Antibody Fv variants against a bacterial nuclear transport factor 2 family protein

The target is a bacterial nuclear transport factor 2 family protein: MPPPKDAVAPLSTGGKEAYKVNLDEATRLATRHQDTYNGDFERYGDLYAEDYEGYRPGQGTSSGKAEMLALEQRATSACPDRKTKVLRVLAGEGAWFGIEELWEGTNTGGDEMFGSPGTKVAVYAFTLYEVKDGRFARAIVWTGRPHPGDGIRG

The starting Fv, numbered sequentially along each chain: VH: EVQLVESGGDLVKPGGSLKLSCAASGFNFDLFTMSWVRQTPDKRLEWVATILNYGNAIYYPDTVKGRFTISRDNAKNTLYLQMSSLKSEDTAMYYCTRKDIPWFDGGEEKDYWGQGTSVTVSS VL: NIMMTQSPSSLAVSAGEKVTMNCKSSQSLDGKFFKAQNLAWYQQKPGQSPKLLIYWVSKRQSGVPDRFTGSGSGTDFTLTISSVQTEDLAVYYCHQSRDRLPWTFGGGTKLEIK

Here is the predicted structure of the unmutated complex.
Amino acid sequence: MPPPKDAVAPLSTGGKEAYKVNLDEATRLATRHQDTYNGDFERYGDLYAEDYEGYRPGQGTSSGKAEMLALEQRATSACPDRKTKVLRVLAGEGAWFGIEELWEGTNTGGDEMFGSPGTKVAVYAFTLYEVKDGRFARAIVWTGRPHPGDGIRG
Amino acid sequence: EVQLVESGGDLVKPGGSLKLSCAASGFNFDLFTMSWVRQTPDKRLEWVATILNYGNAIYYPDTVKGRFTISRDNAKNTLYLQMSSLKSEDTAMYYCTRKDIPWFDGGEEKDYWGQGTSVTVSS
Amino acid sequence: NIMMTQSPSSLAVSAGEKVTMNCKSSQSLDGKFFKAQNLAWYQQKPGQSPKLLIYWVSKRQSGVPDRFTGSGSGTDFTLTISSVQTEDLAVYYCHQSRDRLPWTFGGGTKLEIK
């Protein structure tokens, strides 16, 4: 069943509409996330609201921006060549959108969470983001276990 | 094999200064966020400072902000706490800590503490 | 700041008895948008540094015996030792490390074995 054609356009009225993330904006945000993570990590935190809250259902925990950045800095230090690739972008309802991504790196930093030093690793992740004022305000995050980088997704 | 060894604790007078060190070994120090936690004589524990692995973000509680400076030298695998304007309330055992929060689902938290170094602030 | 209050401040029991300790926070440890709590329990044996026992309310650290159980939500949390052993003599601390700084500890519960 195709989506309704008329669900998209805001009307020019005297009232304000609730902010929505359509597929074009979701794609731009996903690309900015990917490109900033890969090429300008010092500015990665700028994508996130100061009151950001990320929930990790696989742990049953949540964390704020400072803890999220510390986790990503550790992963970056462990795997300095790491990069993420957006595999799929899903527009959600309202201000939410989703990304599936493949994170790859080589554990030259020797962090045991990625296995032996020098191990190539791949991690699939799925994230739902809520966008507020052009920044990620909330997230629901699934980060898969690291796998040897042996072509899991051939 | 993770080892954290604090040093530099001493007896100082109120208003004085002191610099603590924590020597880290058995792991790649550059990877980890590091913290100081203190234990007062009544056995209460208080978080004191946190520094990210590149030193690019630093956090303090209001009780020490402006008086204490956390820093790190990744080339020397050493964490520091520069304390100034010391008060009797700063009397404590100071611990160097490393807390591991897992990056991926299904991982475990781990946490490592040194043996501590004793600071006494007394007239 | 989130105040963490533990009770009782001390207790003494015989080996084999069940022990329950309580930790209350002055504010809910739920996140702003999600019901998730970063509450931990630490064990500090005499002359030693604190050691992580339980994290995320109820997850035992590797090597922690099954007799240790954490539970609770919101503002009320409990550490239970189902059958106390002599090596459990310690002070037990709860700790919140949610994103709201400062991160705080409870005042501790001292457990003695008769």

All structures and binding outcomes described here are computed predictions, not measurements.

Variant 1. The starting Fv, as the first template, receives heavy-chain D105T and light-chain F34W. D105 forms a salt bridge with target R56, and F34 contacts target E53, Y55, R138 and I140. With these replacements, predicted affinity slips, and the template stands. T105 keeps the hydrogen bonds to target T143 but loses the salt bridge, while W34 trades I140 for target A7 and V8. Either change could be responsible.

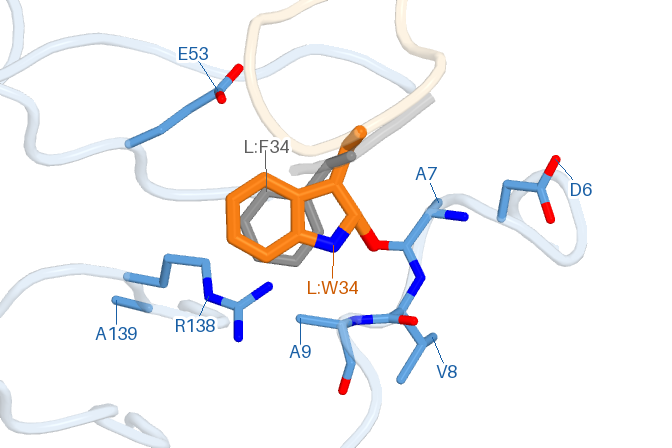
Light-chain F34W near target A7, V8, E53 and R138, with the old side chain gray, the new one orange and target residues blue. Dashes in these pictures mark polar contacts in a single prediction; the text counts only contacts that most of the models share.

Variant 2. Heavy-chain F104E and G106D are combined. F104 lies against target M113, R145 and P146, and G106 grazes R145. The modeled complex suggests much looser binding, and both are discarded. E104 retains P146 and gains a backbone hydrogen bond to target Q59, but loses M113 and R145; heavy-chain W103 also loses its bond to target E72. Lost aromatic packing and added negative charge may both contribute.

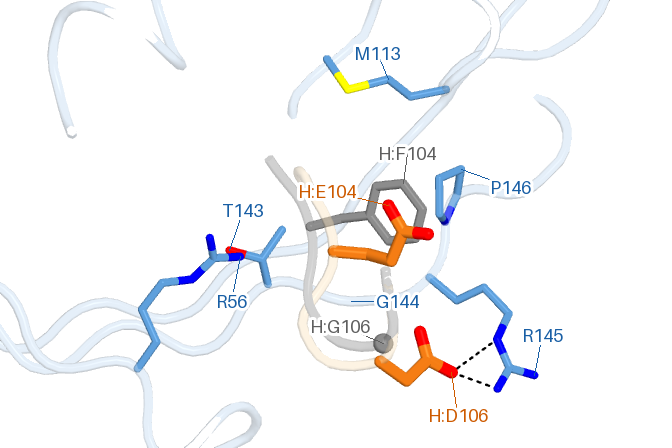
Heavy-chain F104E and G106D with target M113, R145 and P146.

Variant 3. Heavy-chain D105S accompanies light-chain S97D. Besides pairing with target R56, D105 rests against target G58, W142 and T143; S97 has no persistent contact. The predicted interface is far less stable, and neither is kept. S105 still hydrogen-bonds to T143 but loses the salt bridge and packing, while D97 remains unengaged. Removing the carboxylate at 105 is a plausible cause, as in variant 1, though neither variant isolates it.

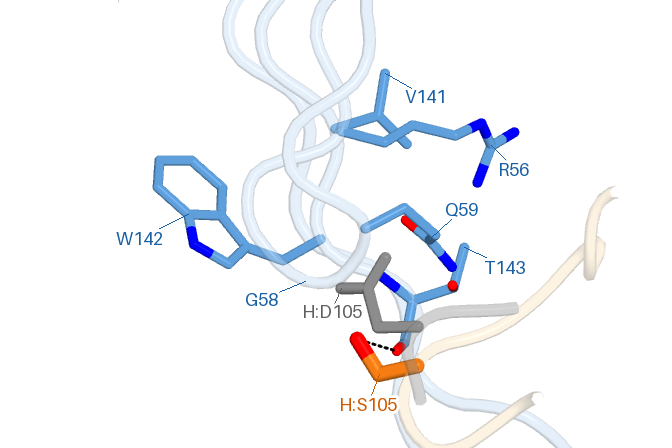
Heavy-chain D105S with target R56, G58, W142 and T143.

Variant 4. Heavy-chain I101Q is paired with light-chain N38K. I101 contacts target L71, and N38 hydrogen-bonds to the backbone of target S62. The pair leaves the Fv a stronger predicted binder, and this becomes the template. Q101 keeps L71 and adds a backbone hydrogen bond to target R74. K38 forms a salt bridge with target E67, as does heavy-chain R98 with target E112, although heavy-chain D100 also approaches that glutamate. Better charge pairing may explain the gain, but neither replacement can be credited alone.

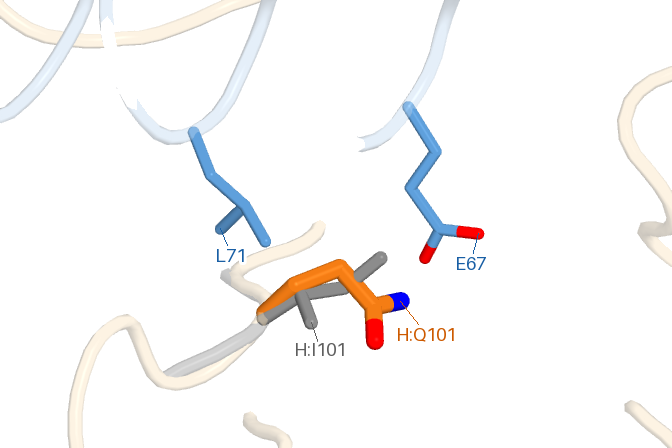
Heavy-chain I101Q with target E67 and L71.

Variant 5. Heavy-chain D30R alters a CDR-H1 residue with no lasting target contact. Predicted affinity climbs, and the replacement joins the template. R30 only brushes target S77, and heavy-chain Q101 loses its bond to target R74, so the contacts do not explain the gain. Longer-range electrostatics may play a part.

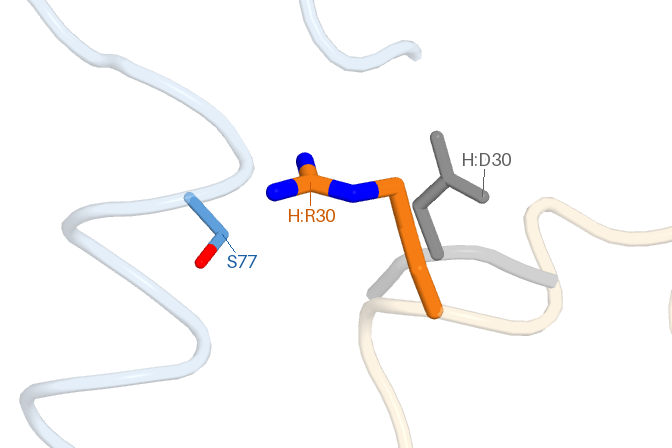
Heavy-chain D30R beside target S77.

Variant 6. Heavy-chain L31Y accompanies light-chain K38H. L31 touches target S77, A78 and D111, while K38 engages target E67 and the S62 backbone. The model suggests looser binding than the template, which is retained. Y31 contacts only S77; H38 keeps the S62 bond and touches target T61 but loses the salt bridge. Reduced packing at 31, lost charge at 38, or both could account for this.

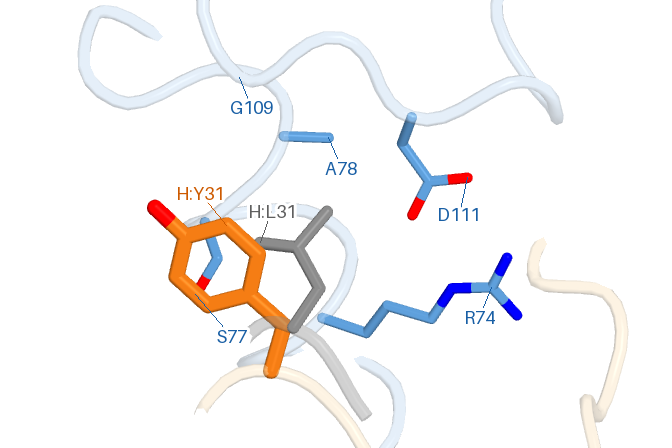
Heavy-chain L31Y with target S77, A78 and D111.

Variant 7. Light-chain D99I replaces a CDR-L3 aspartate that hydrogen-bonds to the backbone of target G64 and sits against the like-charged target E67. The modeled interface is plausibly less stable, so D99 stays. I99 contacts target S63 and G64 without the hydrogen bond, whose loss may outweigh any relief of repulsion.

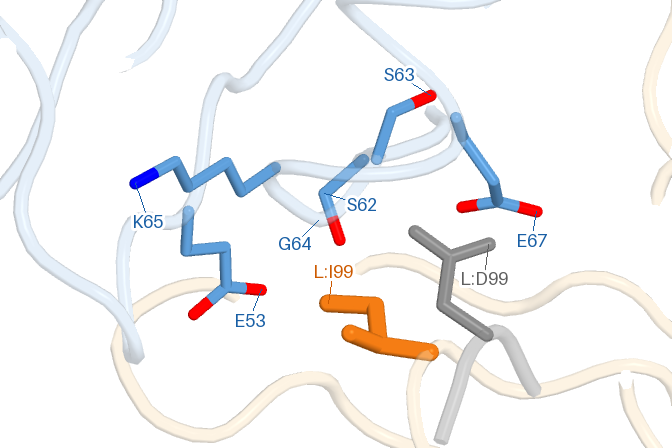
Light-chain D99I with target S63, G64 and E67.

Variant 8. Light-chain D99F puts an aromatic ring in place of the same aspartate beside target G64 and E67. This leaves the Fv a weaker predicted binder and is not adopted. F99 finds no stable contact. Together with variant 7, this suggests that the site prefers a polar group to hydrophobic bulk.

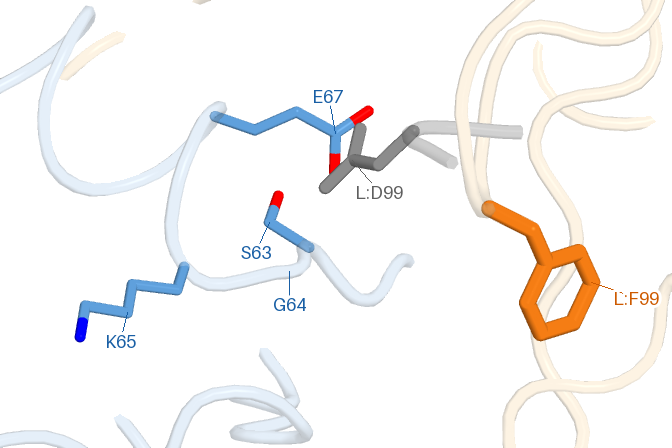
Light-chain D99F with target S63, G64, K65 and E67.

Variant 9. Light-chain R100D reverses the charge of a residue that hydrogen-bonds to the backbone of target E50. Predicted affinity is roughly preserved, and the template is unchanged. D100 makes no sustained contact, so the E50 bond appears dispensable.

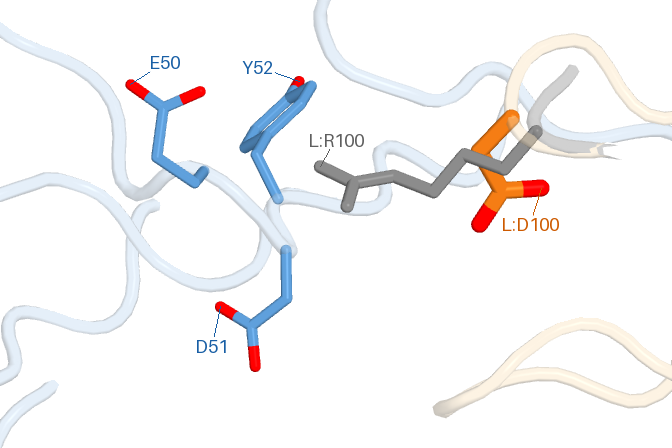
Light-chain R100D with target E50, D51 and Y52.

Variant 10. Heavy-chain N53S and P102I are combined. N53 hydrogen-bonds to the backbone of target A70 and contacts target Q73; P102 skims target Q59 and L71. The modeled complex suggests much looser binding, and both are dropped. S53 loses the bond and scarcely reaches Q73, while I102 makes the same faint contacts as proline. Serine may be too short, or removing proline may disturb the shape of CDR-H3.

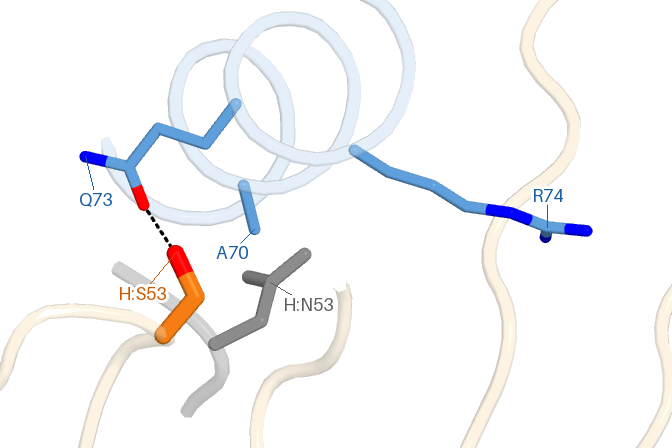
Heavy-chain N53S with target A70, Q73 and R74.

Variant 11. Heavy-chain G55K adds a side chain at a CDR-H2 position without consistent target contact. The modeled interface is plausibly more stable, and this variant becomes the template. K55 lies against target E42 and hydrogen-bonds to its backbone, while heavy-chain N53 and Y54 gain packing with target A70 and F41, respectively. Lysine's reach probably helps by extending the interface.

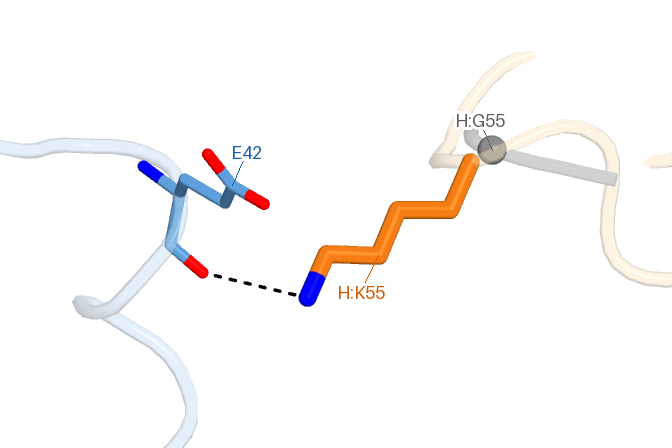
Heavy-chain G55K beside target E42.

Variant 12. Heavy-chain G106V accompanies light-chain F34Y. G106 lightly touches target G58 and R145, and F34 sits among target E53, Y55, R138 and I140. The Fv is predicted to be an about equally good binder, and neither is carried forward. Y34 keeps those contacts, reaches target P4 and hydrogen-bonds to the backbone of target A139; V106 is unengaged. Heavy-chain D105 regains the target R56 salt bridge, absent from the current template's model, but loses a backbone bond with target T143. The gains and losses may cancel.

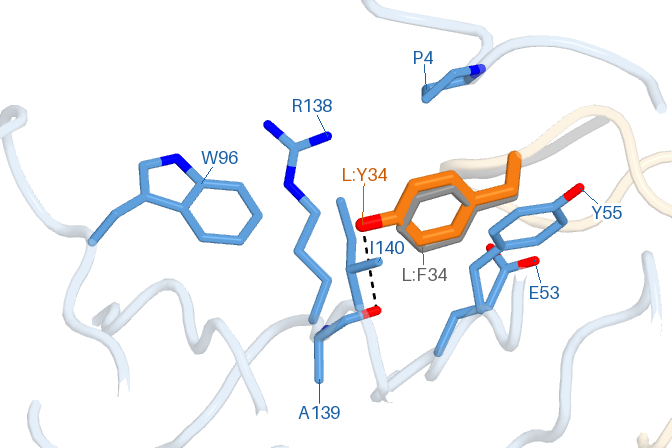
Light-chain F34Y with target P4, Y55, A139 and I140.

Variant 13. Heavy-chain F104W enlarges a residue that contacts target R145 and P146 and bonds through its backbone to target Q59. Computed affinity is essentially preserved, and the template keeps F104. W104 retains these contacts and adds target M113, T143 and G144. The extra contacts bring no evident benefit, suggesting that phenylalanine already suffices.

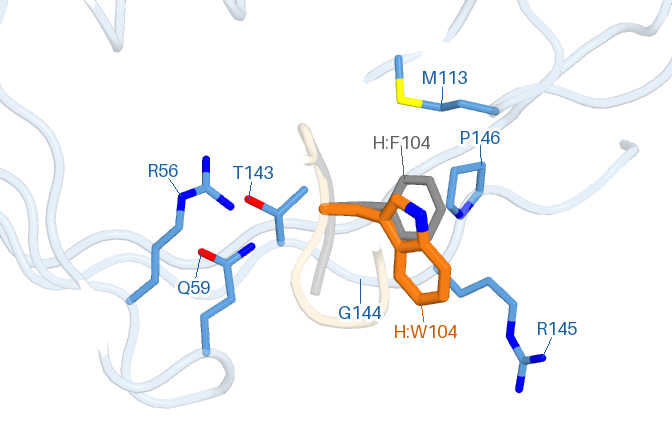
Heavy-chain F104W with target M113, T143, R145 and P146.

Variant 14. Light-chain F33Y adds a hydroxyl to a ring resting on target E53 and R138. The model suggests little change in binding, and the template stands. Y33 reproduces both the packing and the backbone hydrogen bond to E53, and its hydroxyl apparently finds no partner.

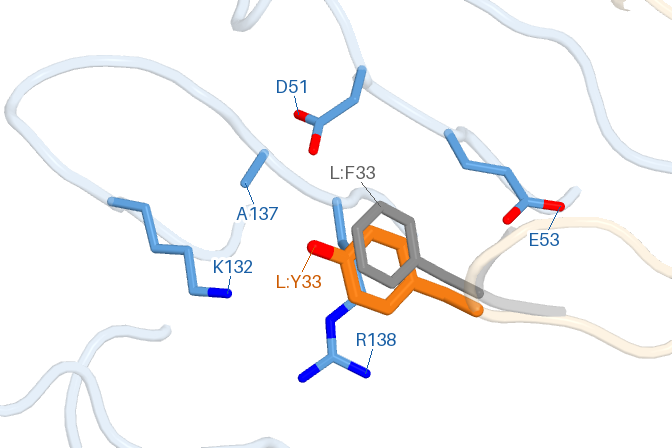
Light-chain F33Y with target E53 and R138.

The best design overall is variant 11, carrying heavy-chain D30R, G55K and I101Q and light-chain N38K. It is predicted to bind far better than the starting Fv, with a confidently modeled interface: VH: EVQLVESGGDLVKPGGSLKLSCAASGFNFRLFTMSWVRQTPDKRLEWVATILNYKNAIYYPDTVKGRFTISRDNAKNTLYLQMSSLKSEDTAMYYCTRKDQPWFDGGEEKDYWGQGTSVTVSS VL: NIMMTQSPSSLAVSAGEKVTMNCKSSQSLDGKFFKAQKLAWYQQKPGQSPKLLIYWVSKRQSGVPDRFTGSGSGTDFTLTISSVQTEDLAVYYCHQSRDRLPWTFGGGTKLEIK

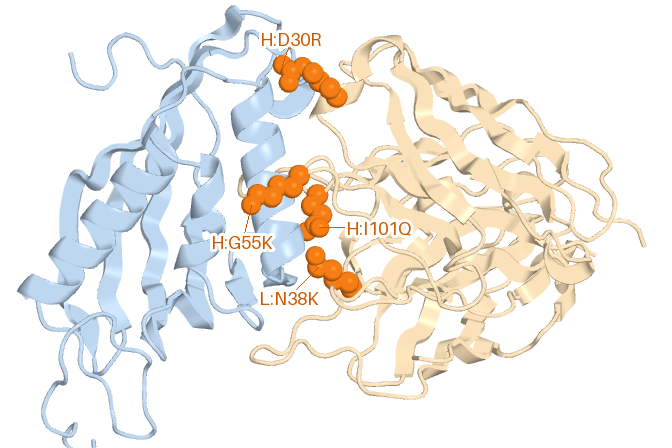
The final complex, with the target pale blue, the Fv pale orange and side chains that differ from the start as orange spheres.

The predictions favor an interface centered on heavy-chain CDR-H3. Its W103, never varied, nestles among target L71, A75, M113, F114 and V123. Beside it, they favor an aromatic residue at 104 and aspartate at 105, near target R56 and T143. On the light chain, aromatic rings at 33 and 34 cover target E53 and R138, with phenylalanine and tyrosine appearing comparable.

Around this core, the predictions favor arginine at heavy-chain 30, lysine at heavy-chain 55 facing target E42, and light-chain K38 facing target E67, the last tested together with heavy-chain Q101. They disfavor hydrophobic replacements of light-chain D99. On the weaker evidence of paired replacements, they also argue against acidic residues at heavy-chain 104 and 106, tryptophan at light-chain 34, and giving up heavy-chain L31, N53 or P102.